Nanobody recognition of a DUF3081 domain-containing protein

How can one small binder satisfy charged, polar and oily groups lying side by side? The site on this DUF3081 domain-containing protein, from a BD1-7 clade bacterium, mixes all three across a helix and the neighbouring strands and loops. Any group that a binder covers gives up water and needs a suitable partner in exchange. Every structure and binding effect described here is computed rather than measured.

Target sequence: MDSRIDIKQALRVYNKVITHGTKHTGDLGHDYTLAGLTAWSDADGYTLMLEDKDAKLTVYFHNKYNVDFHNNFALDQFLEHMDKIDKTDF

Starting nanobody (VHH): QVQLVETGGGLVQPGGSLRLSCTASGFTVSTAVMTWYRQAPGKQRELVAVIVVKVGWTNYTDSVRGRFTISRDNTKNMVYLQMNSLKPEDTAVYYCNVLDSDSWGQGTQVTVSS

A model of the two together, with the target as the first chain:
């Protein structure tokens, strides 16, 4: 049952996206996109989000998270996407 | 080369406060994910607090949430850990680090005892 999500990896990837990604500002705030992965946070700064075309990962306080995905293939693709970004130098 | 120097530890009574400082060199804190860990005698090093510095997102292990606060000063390339309402269970050597780094400083000893 230990999750398919590695929270430390998620933080590394989030940081990489907000550091090297392209900033987008809209009516509801701003986000960053790098290589098809989008990162943003809520107004309080307690929740981080990572999203691509296949899945959305939300990281809460207390090391809790939620992943919204349509099926297992989409989750697999999302995890591979995170791993690719994690292993890429920008 | 990455270097981390922890200061601010000491002996304090239960209920007391300490502020730990972490001086970083060889990298820029402002774009890092910074952490505090602690290691009590005979135990494994455990994550205490984390900050994604660029956006200010913080998180804490449950035993310190509400009592400890991680913060930074980007102009000094420093990270802090404000520790309030200290308990004997907080007694440990405290280390700061960059997430994923194997380079550790000497740490700073915190002892909570009456």
């Amino acid at each position: 049952m230990d999750s398919r999500i590695d929270i430390k990896q998620a933080l590394r990837v989030y940081n990489k996206v907000i550091t090297h990604g392209t900033k987008h500002t809209g009516d509801l705030g701003h986000d960053y996109t790098l290589a098809g992965l989008t990162a943003w946070s809520d107004a309080d700064g307690y929740t981080l989000m990572l999203e691509d075309k296949d899945a959305k990962l939300t990281v809460y306080f207390h090391n809790k998270y939620n992943v919204d995905f349509h099926n297992n293939f989409a989750l697999d693709q999302f995890l591979e996407h995170m791993d690719k970004i994690d292993k890429t130098d920008f | 080369q990455v270097q981390l120097v922890e200061t601010g530890g000491g002996l304090v009574q239960p209920g007391g406060s300490l502020r730990l400082s972490c001086t970083a060199s060889g990298f820029t804190v402002s774009t890092a994910v910074m952490t505090w860990y602690r290691q009590a005698p005979g135990k494994q090093r455990e994550l205490v607090a984390v900050i994604v510095v660029k956006v200010g997102w913080t998180n804490y292990t449950d035993s310190v949430r509400g009592r400890f606060t991680i913060s930074r000063d980007n102009t000094k390339n420093m990270v802090y850990l404000q520790m309030n309402s200290l308990k004997p269970e907080d007694t440990a050597v405290y280390y700061c680090n960059v997430l994923d780094s194997d380079s550790w400083g000497q740490g700073t000893q915190v002892t909570v005892s009456s």

Residues are numbered sequentially along each chain, not by an antibody scheme. Substitutions are always in the binder, and each round is built on and compared with the best design so far, initially the starting nanobody.

Round 1. The CDR1 substitution p.Ala32Leu is predicted to render the binder less sticky toward the target. Alanine only grazes target Asn15, and the larger leucine does no more. The contacts do not explain the loss, and alanine stays.

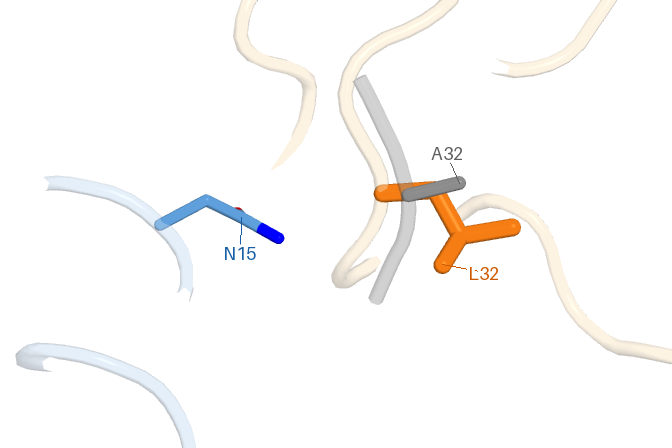
The p.Ala32Leu substitution beside target Asn15, with the old side chain gray, the new one orange and target residues blue, as in all close-ups. In every panel, a dashed line is a polar contact in that particular model; the text follows the consensus of the predictions, so the two can differ.

Round 2. Carrying p.Val33Leu + p.Lys54Met, the binder is expected to attach more firmly. In CDR1, valine rests only on target Asn15, whereas leucine also reaches Leu11 and Arg12. In CDR2, methionine gives up lysine's hydrogen bond to the backbone of target Ile18, but still lies against that residue and adds target Tyr32. Broader nonpolar contact plausibly explains the gain, though neither substitution can be credited alone. Both are carried forward.

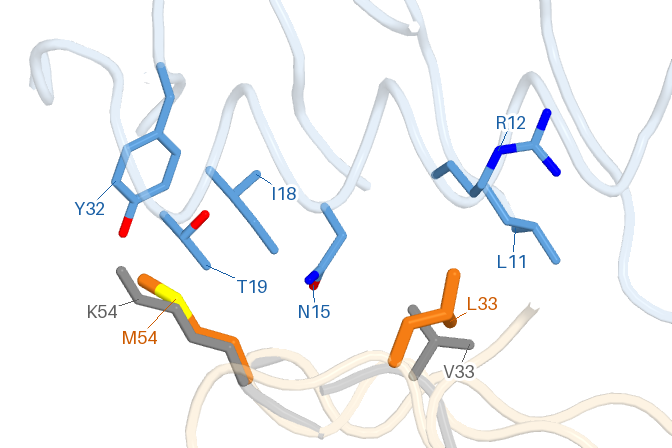
The p.Val33Leu + p.Lys54Met pair with target Leu11, Arg12, Asn15, Ile18 and Tyr32.

Round 3. Once p.Val52Ile + p.Asp100Leu is introduced, the nanobody becomes a far weaker binder in prediction, with no reliable placement on the target. Binder Val52 in CDR2 had rested against target Tyr14, and Asp100 in CDR3 had formed a salt bridge with target Arg12. Leucine cannot replace that charge pair, but crowding by isoleucine could also contribute. Neither is kept.

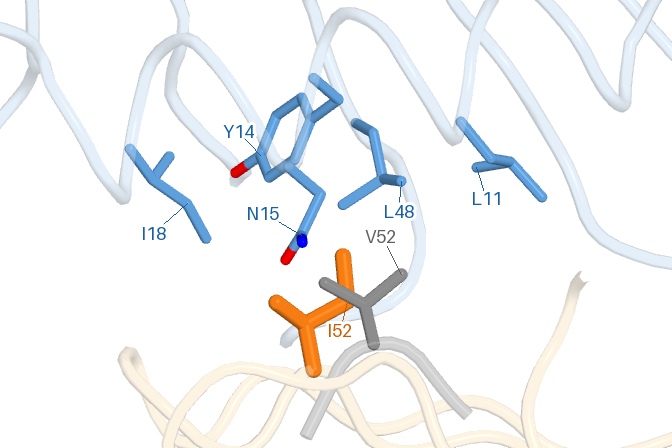
The p.Val52Ile substitution among target Leu11, Tyr14, Asn15, Ile18 and Leu48.

Round 4. In the model, p.Leu33Ile + p.Val55Trp renders the binder much less sticky, and the complex becomes uncertain. Binder Leu33 had spanned target Leu11, Arg12 and Asn15, while Val55 in CDR2 had brushed target Tyr14, Ile18 and Leu48. Either the altered branching or the bulky indole ring could spoil the fit, and the pair is discarded.

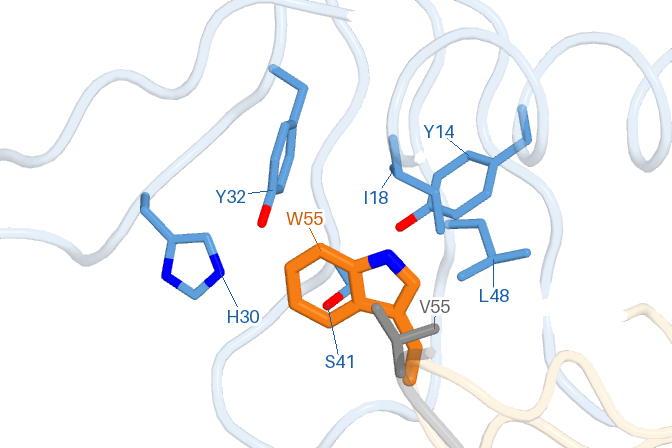
The p.Val55Trp substitution near target Tyr14, Ile18, Tyr32 and Leu48.

Round 5. With p.Thr31Asn + p.Leu99Tyr, the binder is predicted to attach far less firmly, and no dependable arrangement emerges. Binder Thr31 in CDR1 had touched target Thr19 and hydrogen-bonded through its backbone to Asn15; Leu99 in CDR3 had leaned on target Lys8. Asparagine has the same backbone groups, but its side chain might shift the loop, or tyrosine might be too large. Both are dropped.

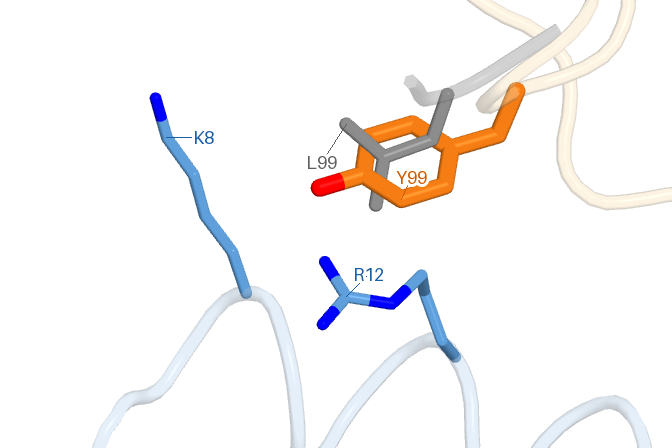
The p.Leu99Tyr substitution near target Lys8 and Arg12.

Round 6. Once p.Leu33Pro + p.Leu99Arg is in place, predicted binding becomes much weaker, without a trustworthy bound structure. Proline restricts the backbone and lacks leucine's reach along the target helix, while arginine brings positive charge toward target Lys8 and Arg12. Either could be responsible, and both leucines remain.

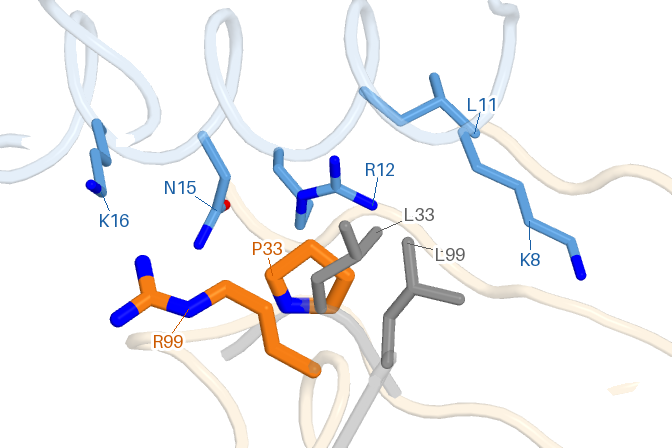
The p.Leu33Pro + p.Leu99Arg variant laid onto the earlier design's pose, near target Lys8, Leu11, Arg12 and Asn15.

Round 7. By computation, p.Leu33His renders the binder far less sticky, leaving its position on the target unresolved. Histidine's flat, polar ring is probably a poor replacement for leucine against target Leu11, Arg12 and Asn15. Leucine is retained.

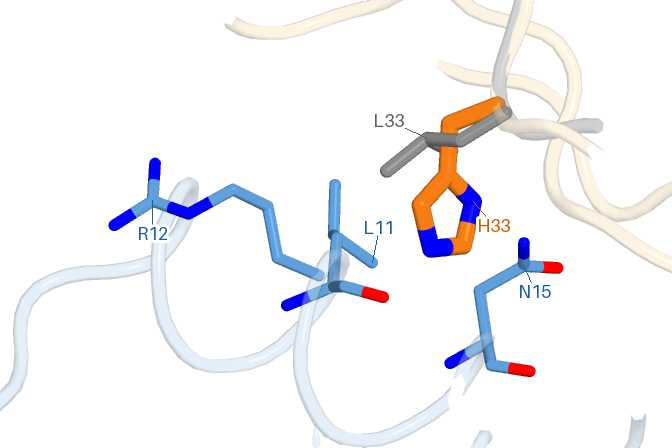
The p.Leu33His variant laid onto the earlier design's pose, beside target Leu11, Arg12 and Asn15.

Round 8. Carrying p.Leu99Lys, the binder is expected to hold much less firmly, and no credible complex forms. A neutral side chain resting on target Lys8 becomes a positive one, with target Arg12 also nearby. Repulsion is the likely cause, and the substitution is set aside.

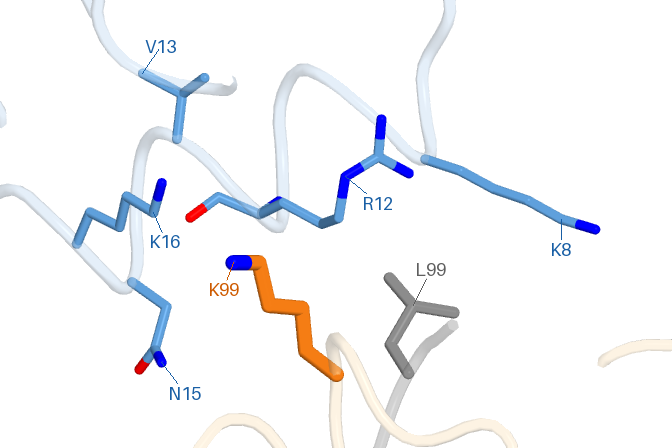
The p.Leu99Lys substitution near target Lys8, Arg12, Asn15 and Lys16.

Round 9. Once p.Leu99Asp is introduced, the nanobody becomes a tighter binder in the model. Aspartate gives up leucine's contact with target Lys8 and only skims Arg12 and Asn15. Lys8, however, gains a hydrogen bond from binder framework residue Tyr37 and a salt bridge with binder Asp100. The benefit thus seems indirect: a small, negative side chain suits this positive patch and may let Lys8 settle among better partners. This becomes the best design so far.

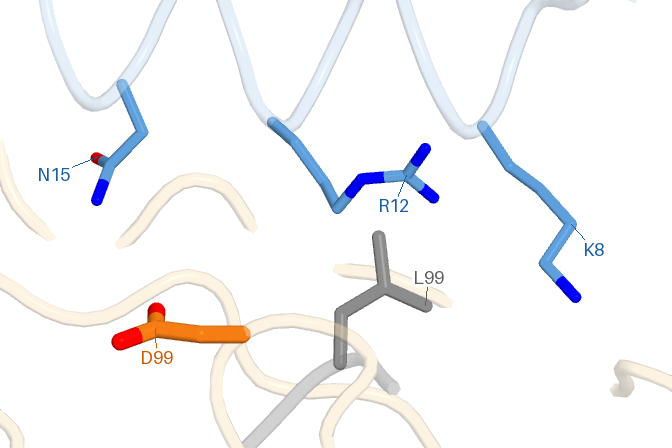
The p.Leu99Asp substitution near target Lys8, Arg12 and Asn15.

Round 10. Tried now alongside Asp99, p.Leu33His is predicted to render the binder far less sticky. Again no convincing complex replaces the one in which leucine covers target Leu11, Arg12 and Asn15. The new charge nearby evidently does not make the ring acceptable, so leucine stays.

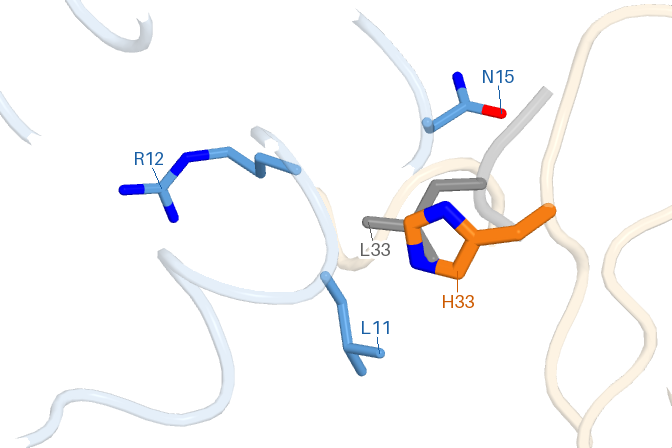
The p.Leu33His substitution beside target Leu11, Arg12 and Asn15.

Round 11. Carrying p.Asp100Trp, the binder attaches less firmly in the prediction. Tryptophan lies against target Lys8 and Leu11 but forfeits aspartate's salt bridges to Lys8 and Arg12. Binder Tyr37 also loses its hydrogen bond to Lys8, and binder Leu33 and Val50 lose contact with Arg12 and Leu11, respectively. The new nonpolar surface apparently cannot repay these losses, and aspartate is kept.

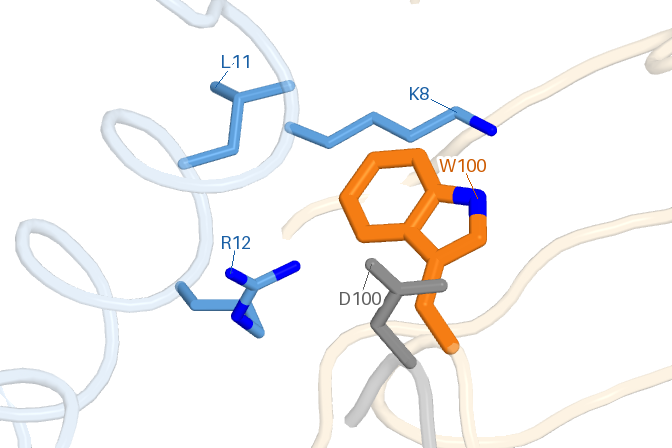
The p.Asp100Trp substitution with target Lys8, Leu11 and Arg12.

Round 12. With p.Val52Trp introduced, computed binding becomes far weaker, and the binder cannot be placed with confidence. Valine already meets target Tyr14, so there is probably too little room for a double ring. The substitution is not adopted.

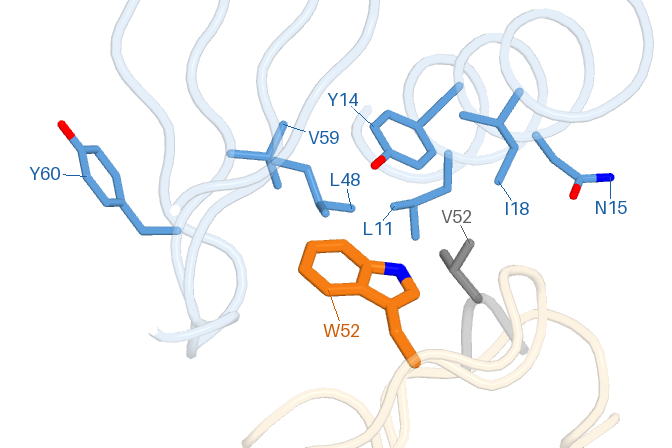
The p.Val52Trp substitution among target Leu11, Tyr14, Ile18, Leu48 and Val59.

Round 13. The substitution p.Val55Tyr is expected to render the binder much less sticky, with no well-defined complex. Valine makes only glancing contact with target Tyr14 and Ile18, but light contact need not mean spare room. As may be true of tryptophan in round 4, the ring seems too bulky, and valine remains.

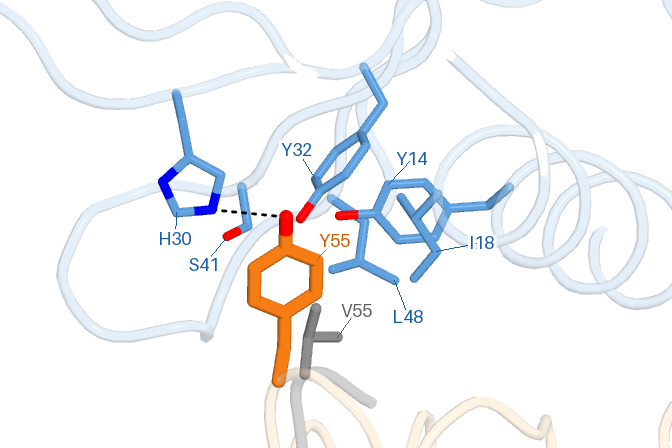
The p.Val55Tyr substitution near target Tyr14, Ile18, Tyr32 and Leu48.

Round 14. Carrying p.Leu33Gly, the binder is predicted to attach far less firmly and finds no reliable seat. Glycine removes the side chain that covers target Leu11, Arg12 and Asn15, probably leaving a gap and a looser loop. Leucine stays.

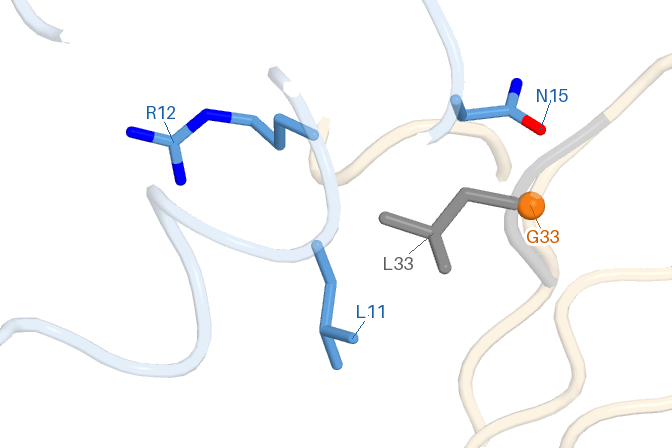
The p.Leu33Gly variant laid onto the earlier design's pose, beside target Leu11, Arg12 and Asn15.

Round 15. Once p.Met54Ile + p.Asp99Lys is introduced, modelled binding becomes much weaker and the bound arrangement doubtful. Methionine had reached target Ile18, Thr19 and Tyr32, which the shorter isoleucine may not manage. Lysine reverses the charge beside target Arg12 and, given round 8, could account for the loss by itself. Both are discarded.

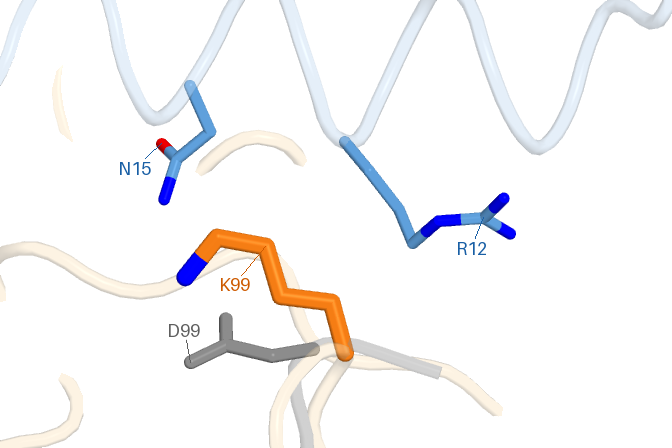
The p.Asp99Lys substitution laid onto the earlier design's pose, near target Arg12 and Asn15.

Round 16. In CDR2, p.Trp57Val renders the binder far less sticky by computation. Tryptophan contacts target Leu11, Tyr46, Leu48 and Val59 and hydrogen-bonds to the Tyr46 backbone, whereas valine meets only Gly45 and Leu48. Binder Val52 and Asn59 gain contacts with target Asn15 and Asn63, respectively, but these apparently cannot offset an underfilled pocket and a lost bond. Valine is not kept.

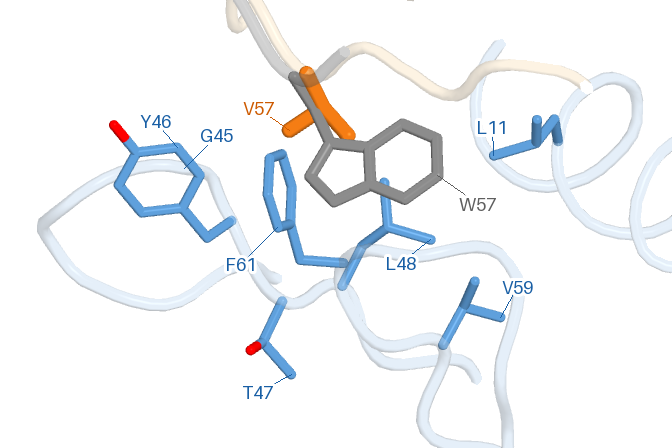
The p.Trp57Val substitution among target Leu11, Gly45, Tyr46, Leu48 and Val59.

Round 17. Carrying p.Trp57Tyr, the binder is expected to attach more firmly. Tyrosine keeps tryptophan's four packing partners, adds target Gly45 and Tyr60, and hydrogen-bonds to the backbone of target Tyr60 instead of Tyr46. Elsewhere, binder Thr35 and Val50 close against target Lys8, with Thr35 adding a hydrogen bond. The slimmer ring seems to fill the pocket while allowing a closer fit overall, and it is carried forward.

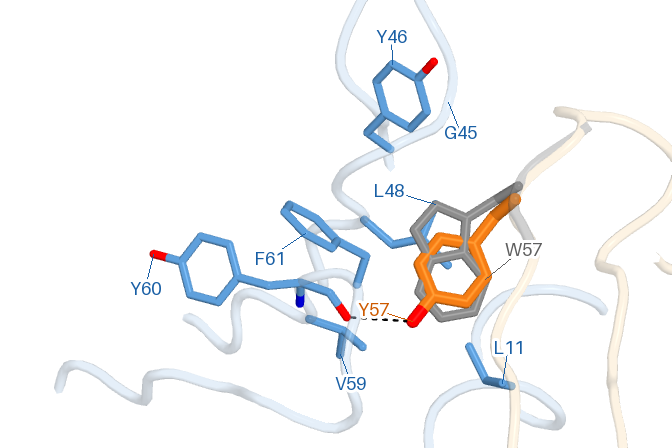
The p.Trp57Tyr substitution among target Leu11, Gly45, Tyr46, Leu48, Val59 and Tyr60.

Round 18. Once p.Gly56Arg is introduced in CDR2, predicted binding becomes far weaker. Like glycine, arginine scarcely touches target Gly45, and binder Thr35 and Val50 lose their hold on target Lys8. The loop may need glycine's backbone freedom to seat the neighbouring Tyr57. Glycine is retained.

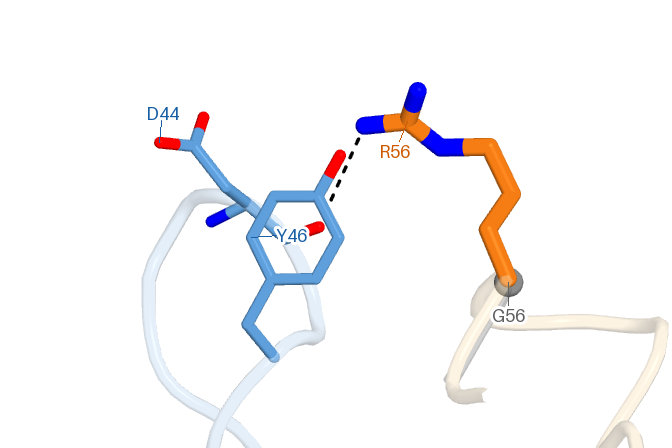
The p.Gly56Arg substitution near target Asp44 and Tyr46.

Round 19. On its own, p.Leu33Ile is predicted to render the binder much less sticky. Isoleucine touches the same target residues as leucine, Leu11, Arg12 and Asn15, so its own contacts do not explain the drop. Binder Thr35 and Val50 again lose target Lys8, suggesting that the different shape shifts the fit. Leucine remains.

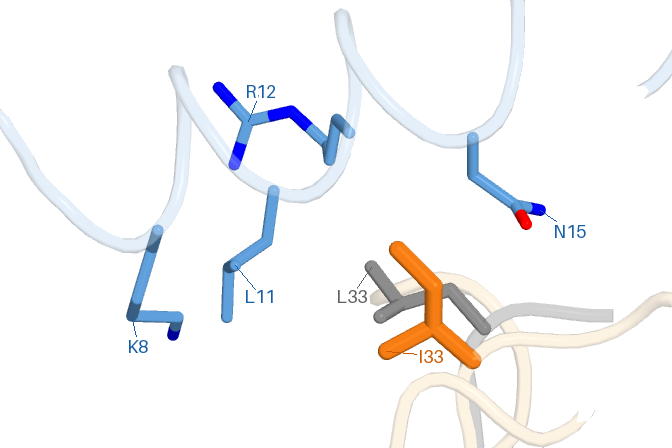
The p.Leu33Ile substitution with target Lys8, Leu11, Arg12 and Asn15.

The best design overall comes from round 17 and carries p.Val33Leu + p.Lys54Met + p.Trp57Tyr + p.Leu99Asp. It is predicted to bind far better than the starting nanobody, through a confidently modelled interface.

Final sequence: QVQLVETGGGLVQPGGSLRLSCTASGFTVSTALMTWYRQAPGKQRELVAVIVVMVGYTNYTDSVRGRFTISRDNTKNMVYLQMNSLKPEDTAVYYCNVDDSDSWGQGTQVTVSS

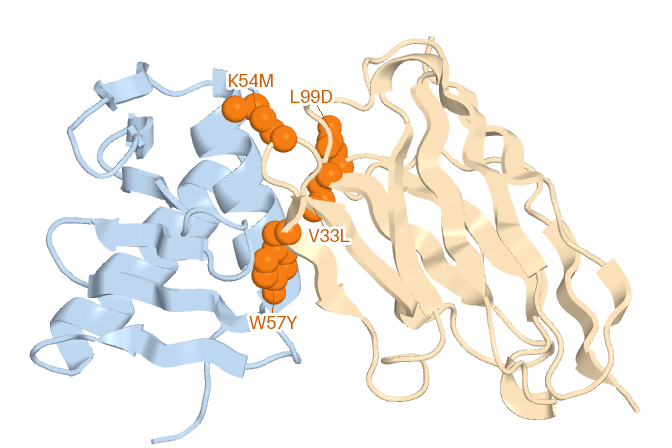
The whole final complex, with the target pale blue, the binder pale orange and side chains that differ from the start as orange spheres.

Against this target, the predictions favor negative charge facing Lys8 and Arg12. Binder Asp100 bridges both, Asp99 appears to assist indirectly, and the hydroxyls of Thr35 and Tyr37 bond to target Lys8. They also favor closely fitted nonpolar side chains along the helix: leucine at binder position 33, valines at 52 and 55, and methionine at 54, although methionine's benefit is never isolated. Position 57 needs an aromatic ring, with tyrosine preferred, to fill the pocket around target Leu11, Leu48 and Val59 and bond to the target backbone. At the edges, the backbone of binder Thr31 bonds to target Asn15, binder Asn59 and Tyr60 to target Asn63, and binder Arg65 to target His62.

The predictions argue against positive charge at binder position 99, losing the acid at 100, large rings at 52 or 55, a small side chain at 57, and added bulk at 32 or 56. At position 33, they disfavor histidine, glycine and even leucine's isomer, isoleucine.